# Reading an antibody interface with a RelE/ParE family toxin

The target is a Xanthomonas toxin of the RelE/ParE family, from a type II toxin-antitoxin system, or possibly one domain of it.

Target sequence: MSENDSSKKPAAKVRQLIWSKAVQRELQDLPAVKRNEFLVNLQMVCQGLPPAMKHEKLQAAGKGVIELKINGSPAYRCMYVERKNGSVVVLHATSKTGQGPDRQLIATTAERLKQLGADQ

The binder was an antibody Fv, numbered here sequentially along each chain.

Starting design: VH: EVQLVESGGGLVQPGGSLRLSCAASGFTVSDYWMHWVRQAPGKGLEWVARIRTSDGSTRYADSVKGRFTISADTSKNTAYLQMNSLRAEDTAVYYCARDLFKYAPFPGEFAYWGQGTLVTVSS VL: DIQMTQSPSSLSASVGDRVTITCRASQDLSPIRPSGLAWYQQKPGKAPKLLIYWAFFRQSGVPSRFSGSGSGTDFTLTISSLQPEDFATYYCQQYVRGPYTFGQGTKVEIK

Predicted structure:
């Protein structure tokens, strides 16, 4: 009897991490320590685990949007959504200065979610 | 400051054994994946083994399976590579490396390296 | 195992040149985006130094003249303006699937 071999099927539950060039640039522009915290947690989400870091639903940006949070001065945010097709799509990553940027980050996240189209 | 210091290399005859040590400072080894990577003189890099001491998960390159054992002693903050049944083709500089991400679900980014210790397998 | 093939094996360049090194994987590296690919720099007698991870992100302390690009099976390391300290051997490495494998290296020499 074969032990746990490579034919074990996690594929239907394995999530692919996806982002646009714009999001790639946003992640690249973050301080490395902050970026790396987001990346580790996004890897956890791809494995079907909840993020270990502080996170909340961001319903103002759209259904299913999750906001990963690093508090401080400045604060940092990373928004993603899990899609029915098995992908984890990062929508926006940015610093937060308090005033005004919350409305902008919500608007940016919502627009990028709309650009993905219907959740399939 | 992150530091990794390998020791235990030397000259050994084919069929012999050596134990390499990797003393770590500036971080706790149980928080990271630890690796051994080797480089034969004048050649490229070859990954050898990895360990996550938090759950005992290990993996080995096919070229060393059954002969080498990676381990860690968290009380000494040290990783080890026990090398048995050594062959001439095991001659290399052996590097200890720490993974990039603390508590990573996937290893593989070798962010910090020691200076290496030379193992020579020759009669 | 995933084989990693670098091109060229060596190159000669002058300070200030733009240098491009390519890396091809025998299998698609993008089941998780971004790809699980890293670039390392190694100078003689020294340990390798991580430059780029996840194909794109610079490690802390790495100058902005180093950049990574590519996806799937084809990846590129670019040095936009070669400096004297950049003459070294460069390795790509995949970590999507064990065993983790390196390219054979690209030696960048002074013209």
């Amino acid at each position: 009897m074969s032990e746990n071999d490579s034919s074990k099927k996690p594929a239907a539950k394995v999530r692919q991490l996806i982002w646009s060039k714009a999001v790639q640039r946003e992640l690249q522009d973050l301080p490395a320590v902050k970026r790396n915290e987001f990346l580790v947690n996004l890897q956890m989400v791809c494995q079907g685990l909840p993020p270990a870091m502080k996170h909340e639903k961001l319903q103002a940006a759209g259904k299913g949007v999750i906001e990963l949070k690093i508090n401080g001065s400045p604060a940092y945010r990373c928004m993603y959504v899990e899609r029915k097709n098995g992908s984890v799509v990062v929508l926006h990553a940015t610093s937060k200065t308090g005033q005004g940027p919350d409305r902008q980050l919500i608007a940016t996240t919502a627009e990028r979610l709309k650009q993905l189209g219907a959740d399939q | 400051e992150v530091q990794l210091v390998e020791s235990g290399g030397g000259l050994v005859q084919p069929g012999g054994s050596l134990r390499l040590s990797c003393a770590a400072s500036g971080f706790t080894v149980s928080d990271y994946w630890m690796h051994w990577v080797r480089q034969a003189p004048g050649k490229g890099l070859e990954w050898v083994a990895r360990i996550r001491t938090s759950d005992g998960s290990t993996r080995y390159a096919d070229s060393v399976k059954g002969r080498f054992t990676i381990s860690a002693d968290t009380s000494k903050n040290t990783a080890y590579l026990q090398m048995n049944s050594l062959r001439a083709e095991d001659t290399a500089v052996y590097y200890c490396a720490r993974d990039l991400f603390k508590y990573a679900p996937f290893p593989g980014e070798f962010a910090y390296w020691g200076q290496g210790t030379l193992v020579t397998v020759s009669s | 195992d995933i084989q990693m093939t670098q091109s060229p094996s060596s190159l000669s360049a002058s300070v200030g040149d733009r240098v491009t090194i390519t890396c091809r994987a025998s299998q698609d590296l993008s089941p998780i985006r971004p790809s699980g690919l890293a670039w390392y720099q190694q100078k003689p007698g020294k340990a390798p130094k991580l430059l780029i991870y996840w194909a794109f992100f610079r490690q802390s302390g790495v100058p902005s003249r180093f950049s990574g690009s590519g996806s799937g099976t084809d990846f590129t390391l670019t040095i936009s303006s070669l400096q004297p300290e950049d003459f070294a051997t460069y390795y790509c490495q995949q970590y999507v699937r064990g065993p983790y494998t390196f390219g054979q290296g690209t030696k960048v020499e002074i013209k």

The site combined a strand, at target Gln16 and Leu17, with nearby Trp19 and a helical surface running from Gln24 to Gln47. Light-chain CDR-L1 lay along the strand, CDR-L2 covered the surface around Trp19 and Leu39, and heavy-chain CDR-H3 met the helix from Asn36 to Gln47.

All structures and effects on binding were computed, not measured. Each mutant was built from and compared with the reference, the best design up to that point.

## 1. Light-chain 53 and 60

With tryptophan in place of light-chain Tyr53 and glycine in place of Ser60, the predicted complex seemed far more loosely bound. Framework residue Tyr53 had hydrogen-bonded to target Arg35 and Asn36, while Ser60 only grazed target Ala32. The mutant could not be placed reliably. A bulkier ring or a more flexible CDR-L2 might have been responsible.

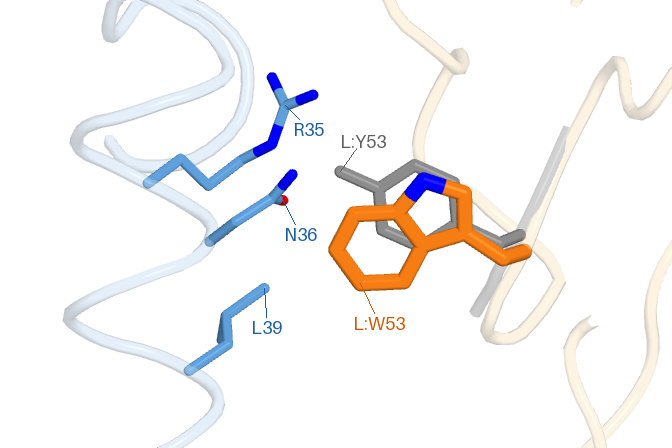
Tryptophan in place of light-chain Tyr53 near target Arg35, Asn36 and Leu39, with the old side chain gray, the new orange and the target blue. The close-ups each come from a single predicted structure, whose polar contacts are dashed; some don't hold up in repeat predictions, and the text doesn't count them.

## 2. Light-chain 56

Isoleucine in place of light-chain Phe56 gave a much worse predicted binder. The CDR-L2 ring had rested against target Gln24, and without it the binding position became uncertain. A branched side chain may be a poor substitute for a flat surface beside glutamine.

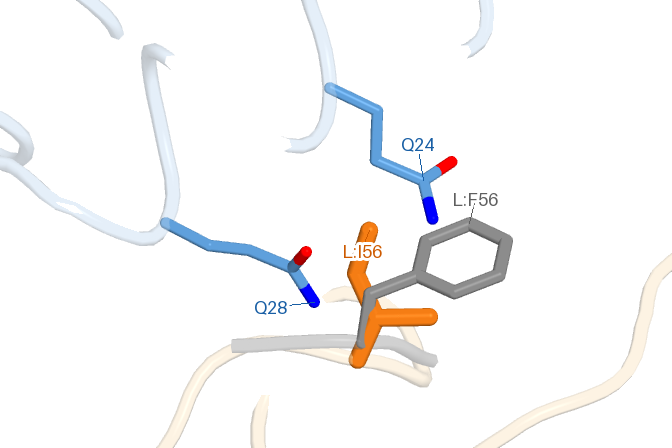
Isoleucine in place of light-chain Phe56, with target Gln24 and Gln28.

## 3. Heavy-chain 105 and 106

With tryptophan in place of heavy-chain Pro105 and threonine in place of Phe106, predicted affinity was lower than the reference's. Pro105 had nestled against target Gln43, Met44 and Gln47, but tryptophan kept only Gln43. Threonine lost Phe106's contacts with Gln43 and Gln47. The binder shifted, and light-chain hydrogen bonds to target Gln16, Leu17 and Arg35 disappeared.

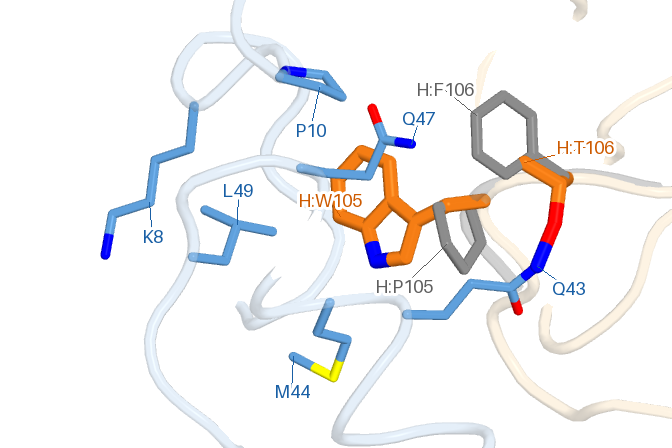
Tryptophan and threonine in place of heavy-chain Pro105 and Phe106 near target Gln43, Met44 and Gln47, with the old binder laid onto the new pose.

## 4. Heavy-chain 101 and light-chain 33

With tryptophan in place of heavy-chain Phe101 and tyrosine in place of light-chain Arg33, the modelled complex seemed much looser. Tryptophan kept target Asn36 and Val40 but lost Leu39. Tyrosine gave up Arg33's backbone pairing with target Leu17 and its contact with Ile18, and light-chain Ser30 lost its bond to target Gln16. Either substitution could have caused the decline.

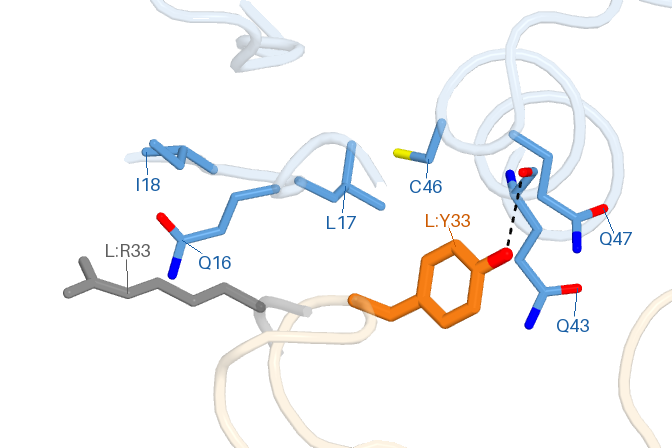
Tyrosine in place of light-chain Arg33, with target Gln16, Leu17, Ile18 and Gln47.

## 5. Heavy-chain 106 and light-chain 96

Valine in place of heavy-chain Phe106, with lysine in place of light-chain Val96, gave a better predicted binder. Valine touched target Gln47 but no longer Gln43, and position 96 made no lasting contact before or after. Light-chain Pro34 gained target Leu17, while Ser30 and Arg33 lost their hydrogen bonds to the strand. These contacts did not readily explain the gain. Both substitutions entered the reference.

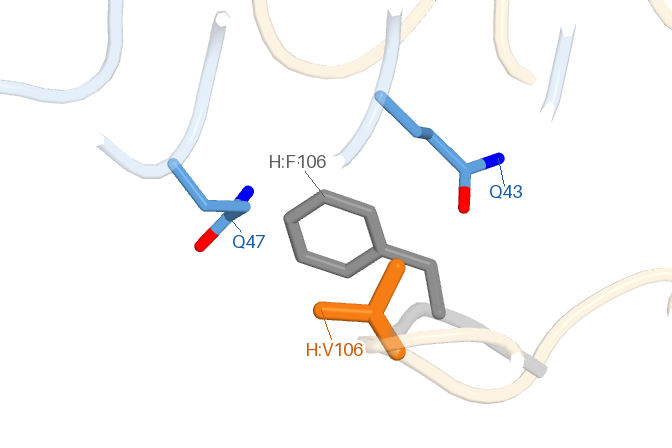
Valine in place of heavy-chain Phe106, with target Gln43 and Gln47.

## 6. Heavy-chain 102 and light-chain 58

With leucine in place of heavy-chain Lys102 and histidine in place of light-chain Arg58, computed affinity was far lower. Position 102 still skimmed target Val40, and position 58 kept its backbone hydrogen bond to target Arg35. However, the binder moved and heavy-chain Pro105 lost target Gln47. The local contacts left the size of the drop unexplained.

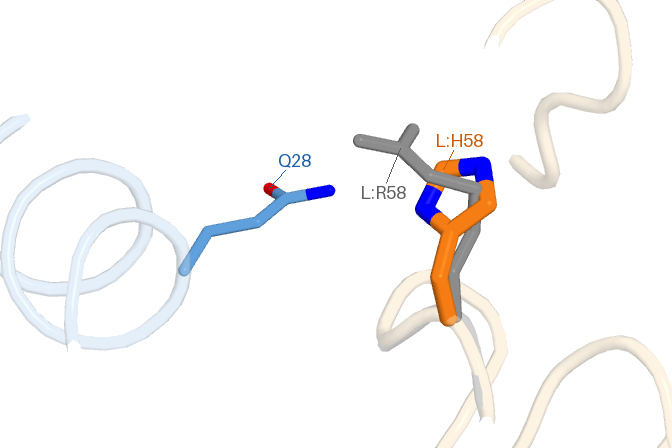
Histidine in place of light-chain Arg58, with target Gln28.

## 7. Heavy-chain 105 and light-chain 31

With leucine in place of heavy-chain Pro105 and valine in place of light-chain Pro31, the complex was predicted to be much more loosely bound. Leucine traded proline's packing for a backbone hydrogen bond to target Gln43 and contact with Cys46. Valine lost target Gln16, the binder shifted, and light-chain Pro34 left target Leu17. Proline restricts the backbone, so the loops may have changed shape.

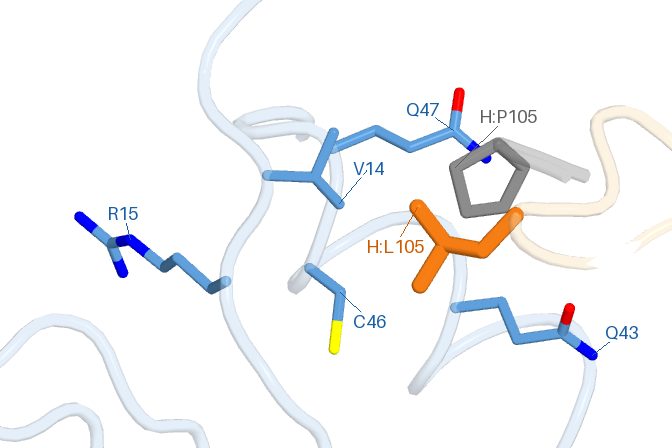
Leucine in place of heavy-chain Pro105 near target Gln43, Cys46 and Gln47, with the old binder laid onto the new pose.

## 8. Light-chain 57

Glutamine in place of light-chain Phe57 made a far worse predicted binder. The ring had sat among target Trp19, Leu27, Gln28, Arg35 and Leu39, and the mutant had no dependable binding position. A flexible, polar side chain probably suited this largely hydrophobic pocket poorly.

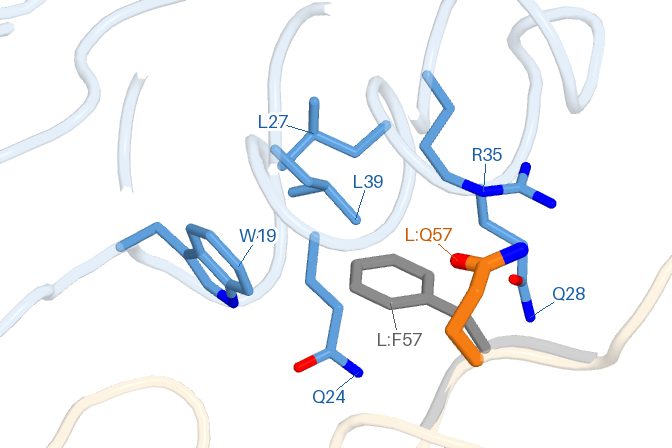
Glutamine in place of light-chain Phe57 among target Trp19, Leu27, Arg35 and Leu39, with the mutant laid onto the earlier pose.

## 9. Heavy-chain 103 and light-chain 33

With phenylalanine in place of heavy-chain Tyr103 and valine in place of light-chain Arg33, expected affinity was about the same. Before and after, position 103 only brushed target Val40 and Met44, and position 33 target Gln43. Both seemed peripheral, although light-chain Trp54 lost its contact with target Gln43. The reference stayed unchanged.

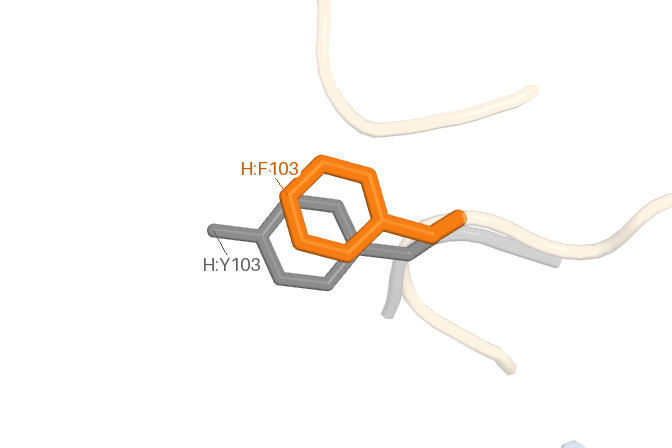
Phenylalanine in place of heavy-chain Tyr103, with no target residue close enough to draw.

## 10. Heavy-chain 101

With leucine in place of heavy-chain Phe101, the modelled complex seemed more loosely bound. Like tryptophan earlier, leucine kept target Asn36 and Val40 but missed Leu39, suggesting that phenylalanine's particular shape fitted this helix. A new backbone hydrogen bond from light-chain Arg58 to target Gln28 did not compensate.

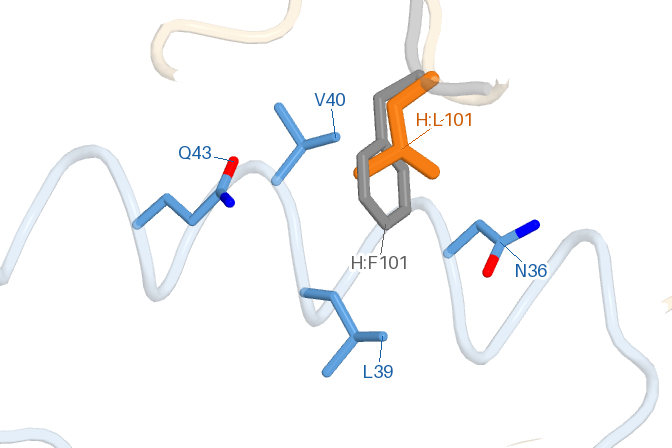
Leucine in place of heavy-chain Phe101, with target Asn36, Leu39, Val40 and Gln43.

## 11. Heavy-chain 105 and light-chain 56

Isoleucine in place of heavy-chain Pro105, with tyrosine in place of light-chain Phe56, gave a much worse predicted binder. The original residues had met target Gln43, Met44 and Gln47, and target Gln24, respectively. The mutant could not be positioned with confidence, and the two effects could not be separated.

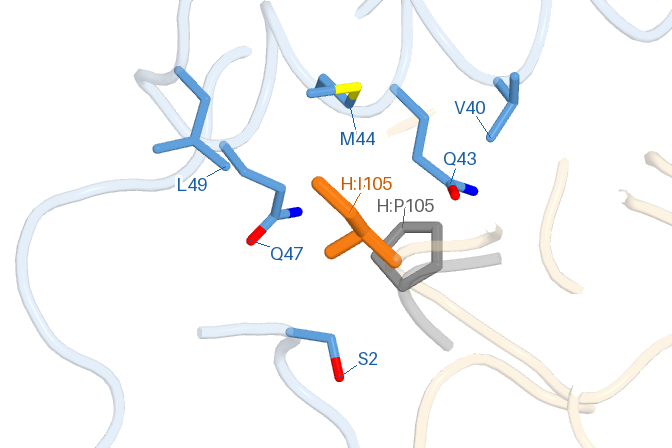
Isoleucine in place of heavy-chain Pro105, with target Gln43, Met44 and Gln47.

## 12. Light-chain 33 and 56

With histidine in place of light-chain Arg33 and glutamine in place of Phe56, predicted affinity was far lower. Position 33 exchanged a glancing contact with target Gln43 for one with Leu17. Glutamine still lay against target Gln24, and light-chain Arg58 gained a backbone bond to target Gln28. The contacts gave no clear cause, though losing Phe56 had been costly before.

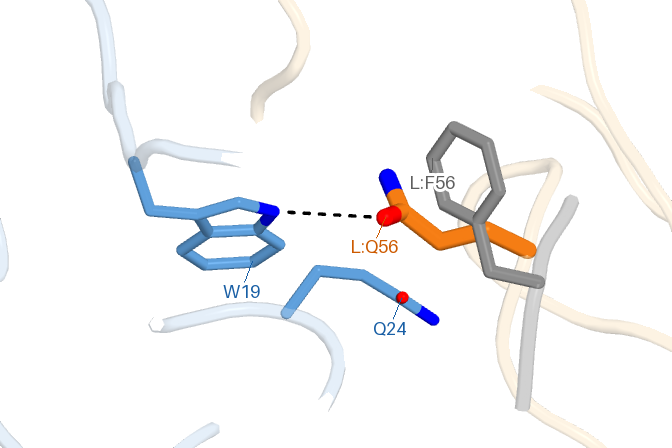
Glutamine in place of light-chain Phe56, with target Trp19 and Gln24.

## 13. Light-chain 57

With tyrosine in place of light-chain Phe57, the computed complex seemed far looser. Merely adding a hydroxyl to the ring beside target Trp19, Leu27 and Leu39 left the binding position unresolved. Taken with glutamine, this suggested a snug pocket that disfavored polar groups.

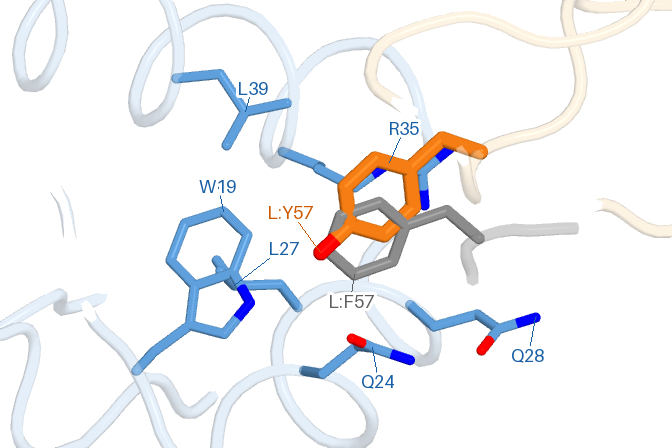
Tyrosine in place of light-chain Phe57, with target Trp19, Leu27, Arg35 and Leu39.

## 14. Light-chain 31

Tyrosine in place of light-chain Pro31 produced a better predicted binder. Proline had touched target Gln16, whereas tyrosine lay against Val14 and paired its backbone with Leu17. Light-chain Ile32 also reached target Cys46. Unlike proline, tyrosine has a backbone NH, but so did the unsuccessful valine of mutant 7, so the ring may have mattered too. This mutant became the reference.

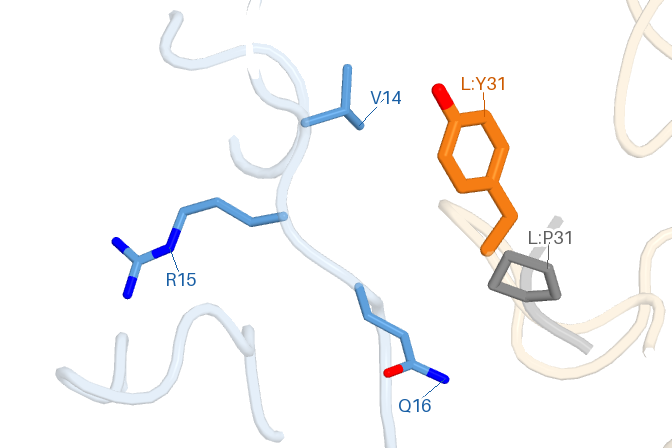
Tyrosine in place of light-chain Pro31, with target Val14, Arg15 and Gln16.

## 15. Light-chain 32 and 53

With phenylalanine in place of both light-chain Ile32 and Tyr53, predicted affinity was higher. The binder shifted. Where Ile32 had touched target Val14 and Cys46, Phe32 met Gln43 and Cys46 and formed backbone hydrogen bonds to Gln16 and Leu17, linking helix and strand. Phe53 exchanged hydrogen bonds to target Arg35 and Asn36 for packing against Arg35 and Leu39. Either ring may have improved the fit, and both were carried forward.

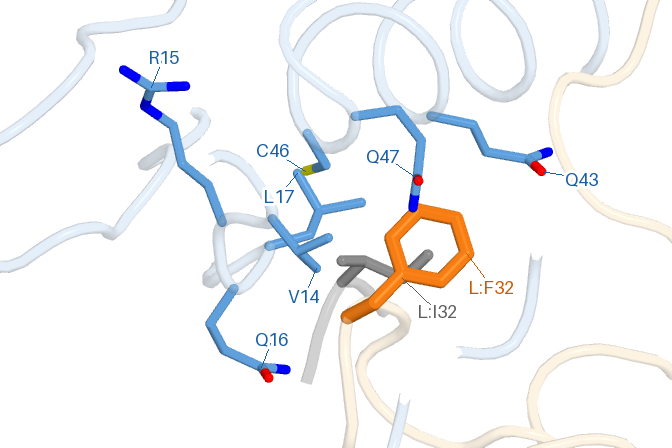
Phenylalanine in place of light-chain Ile32, with target Gln16, Leu17, Gln43 and Cys46.

## 16. Heavy-chain 52 and 103

With threonine in place of heavy-chain Arg52 and phenylalanine in place of Tyr103, the predicted complex seemed much more loosely bound. Faint contacts vanished, from position 52 to target Asn4 and from 103 to target Val40 and Met44. The binder moved, and light-chain Phe32 lost its pairing with target Leu17. Phe103 had been tolerated in mutant 9, which cast suspicion on Thr52, though the background differed.

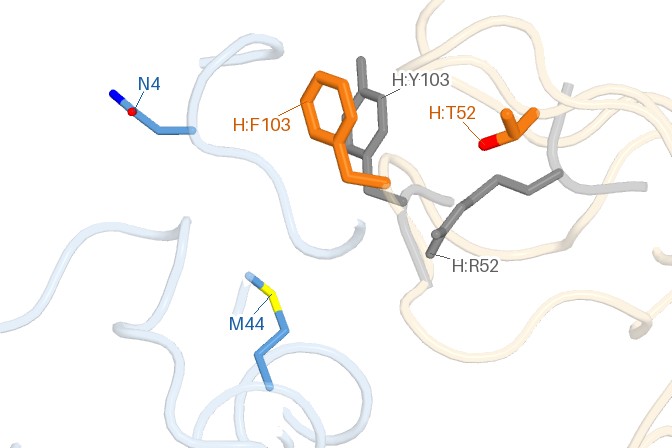
Threonine and phenylalanine in place of heavy-chain Arg52 and Tyr103, with target Asn4 and Met44.

## What the target wants

Mutant 15 was the best overall, with a confidently modelled interface and far better predicted binding than the start. It carried heavy-chain Val106 and light-chain Tyr31, Phe32, Phe53 and Lys96.

Final design: VH: EVQLVESGGGLVQPGGSLRLSCAASGFTVSDYWMHWVRQAPGKGLEWVARIRTSDGSTRYADSVKGRFTISADTSKNTAYLQMNSLRAEDTAVYYCARDLFKYAPVPGEFAYWGQGTLVTVSS VL: DIQMTQSPSSLSASVGDRVTITCRASQDLSYFRPSGLAWYQQKPGKAPKLLIFWAFFRQSGVPSRFSGSGSGTDFTLTISSLQPEDFATYYCQQYKRGPYTFGQGTKVEIK

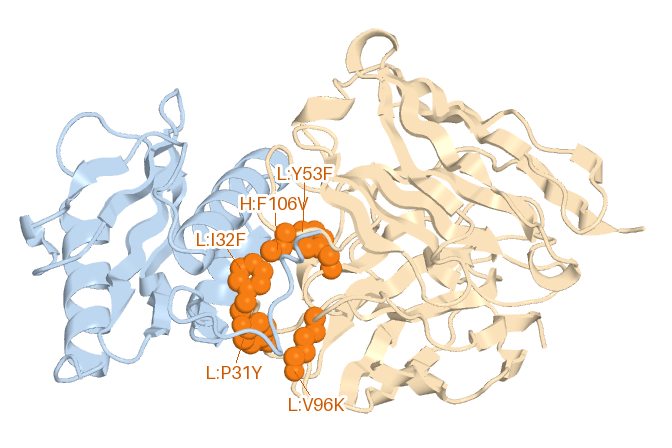
The final complex, with the target pale blue, the binder pale orange and the substituted side chains as orange spheres.

The predictions favored an aromatic light-chain core: Phe57 in the pocket formed by target Trp19, Leu27 and Leu39, Phe56 against target Gln24 and Gln28, and Trp54 and Phe53 converging on target Leu39. Along the target's strand, they favored light-chain Tyr31 over Val14 and Phe32 pairing its backbone with Leu17 while reaching Cys46. On the target's helix, they favored heavy-chain Phe101 at Leu39 and Val40, and compact Pro105 at Gln43, Met44 and Gln47. A salt bridge from heavy-chain Arg59 to target Glu3 also appeared, but was never tested.

The predictions argued against polar groups at light-chain 57, isoleucine at light-chain 56 and leucine at heavy-chain 101. Replacing heavy-chain Pro105 also fared poorly each time, though always alongside another substitution.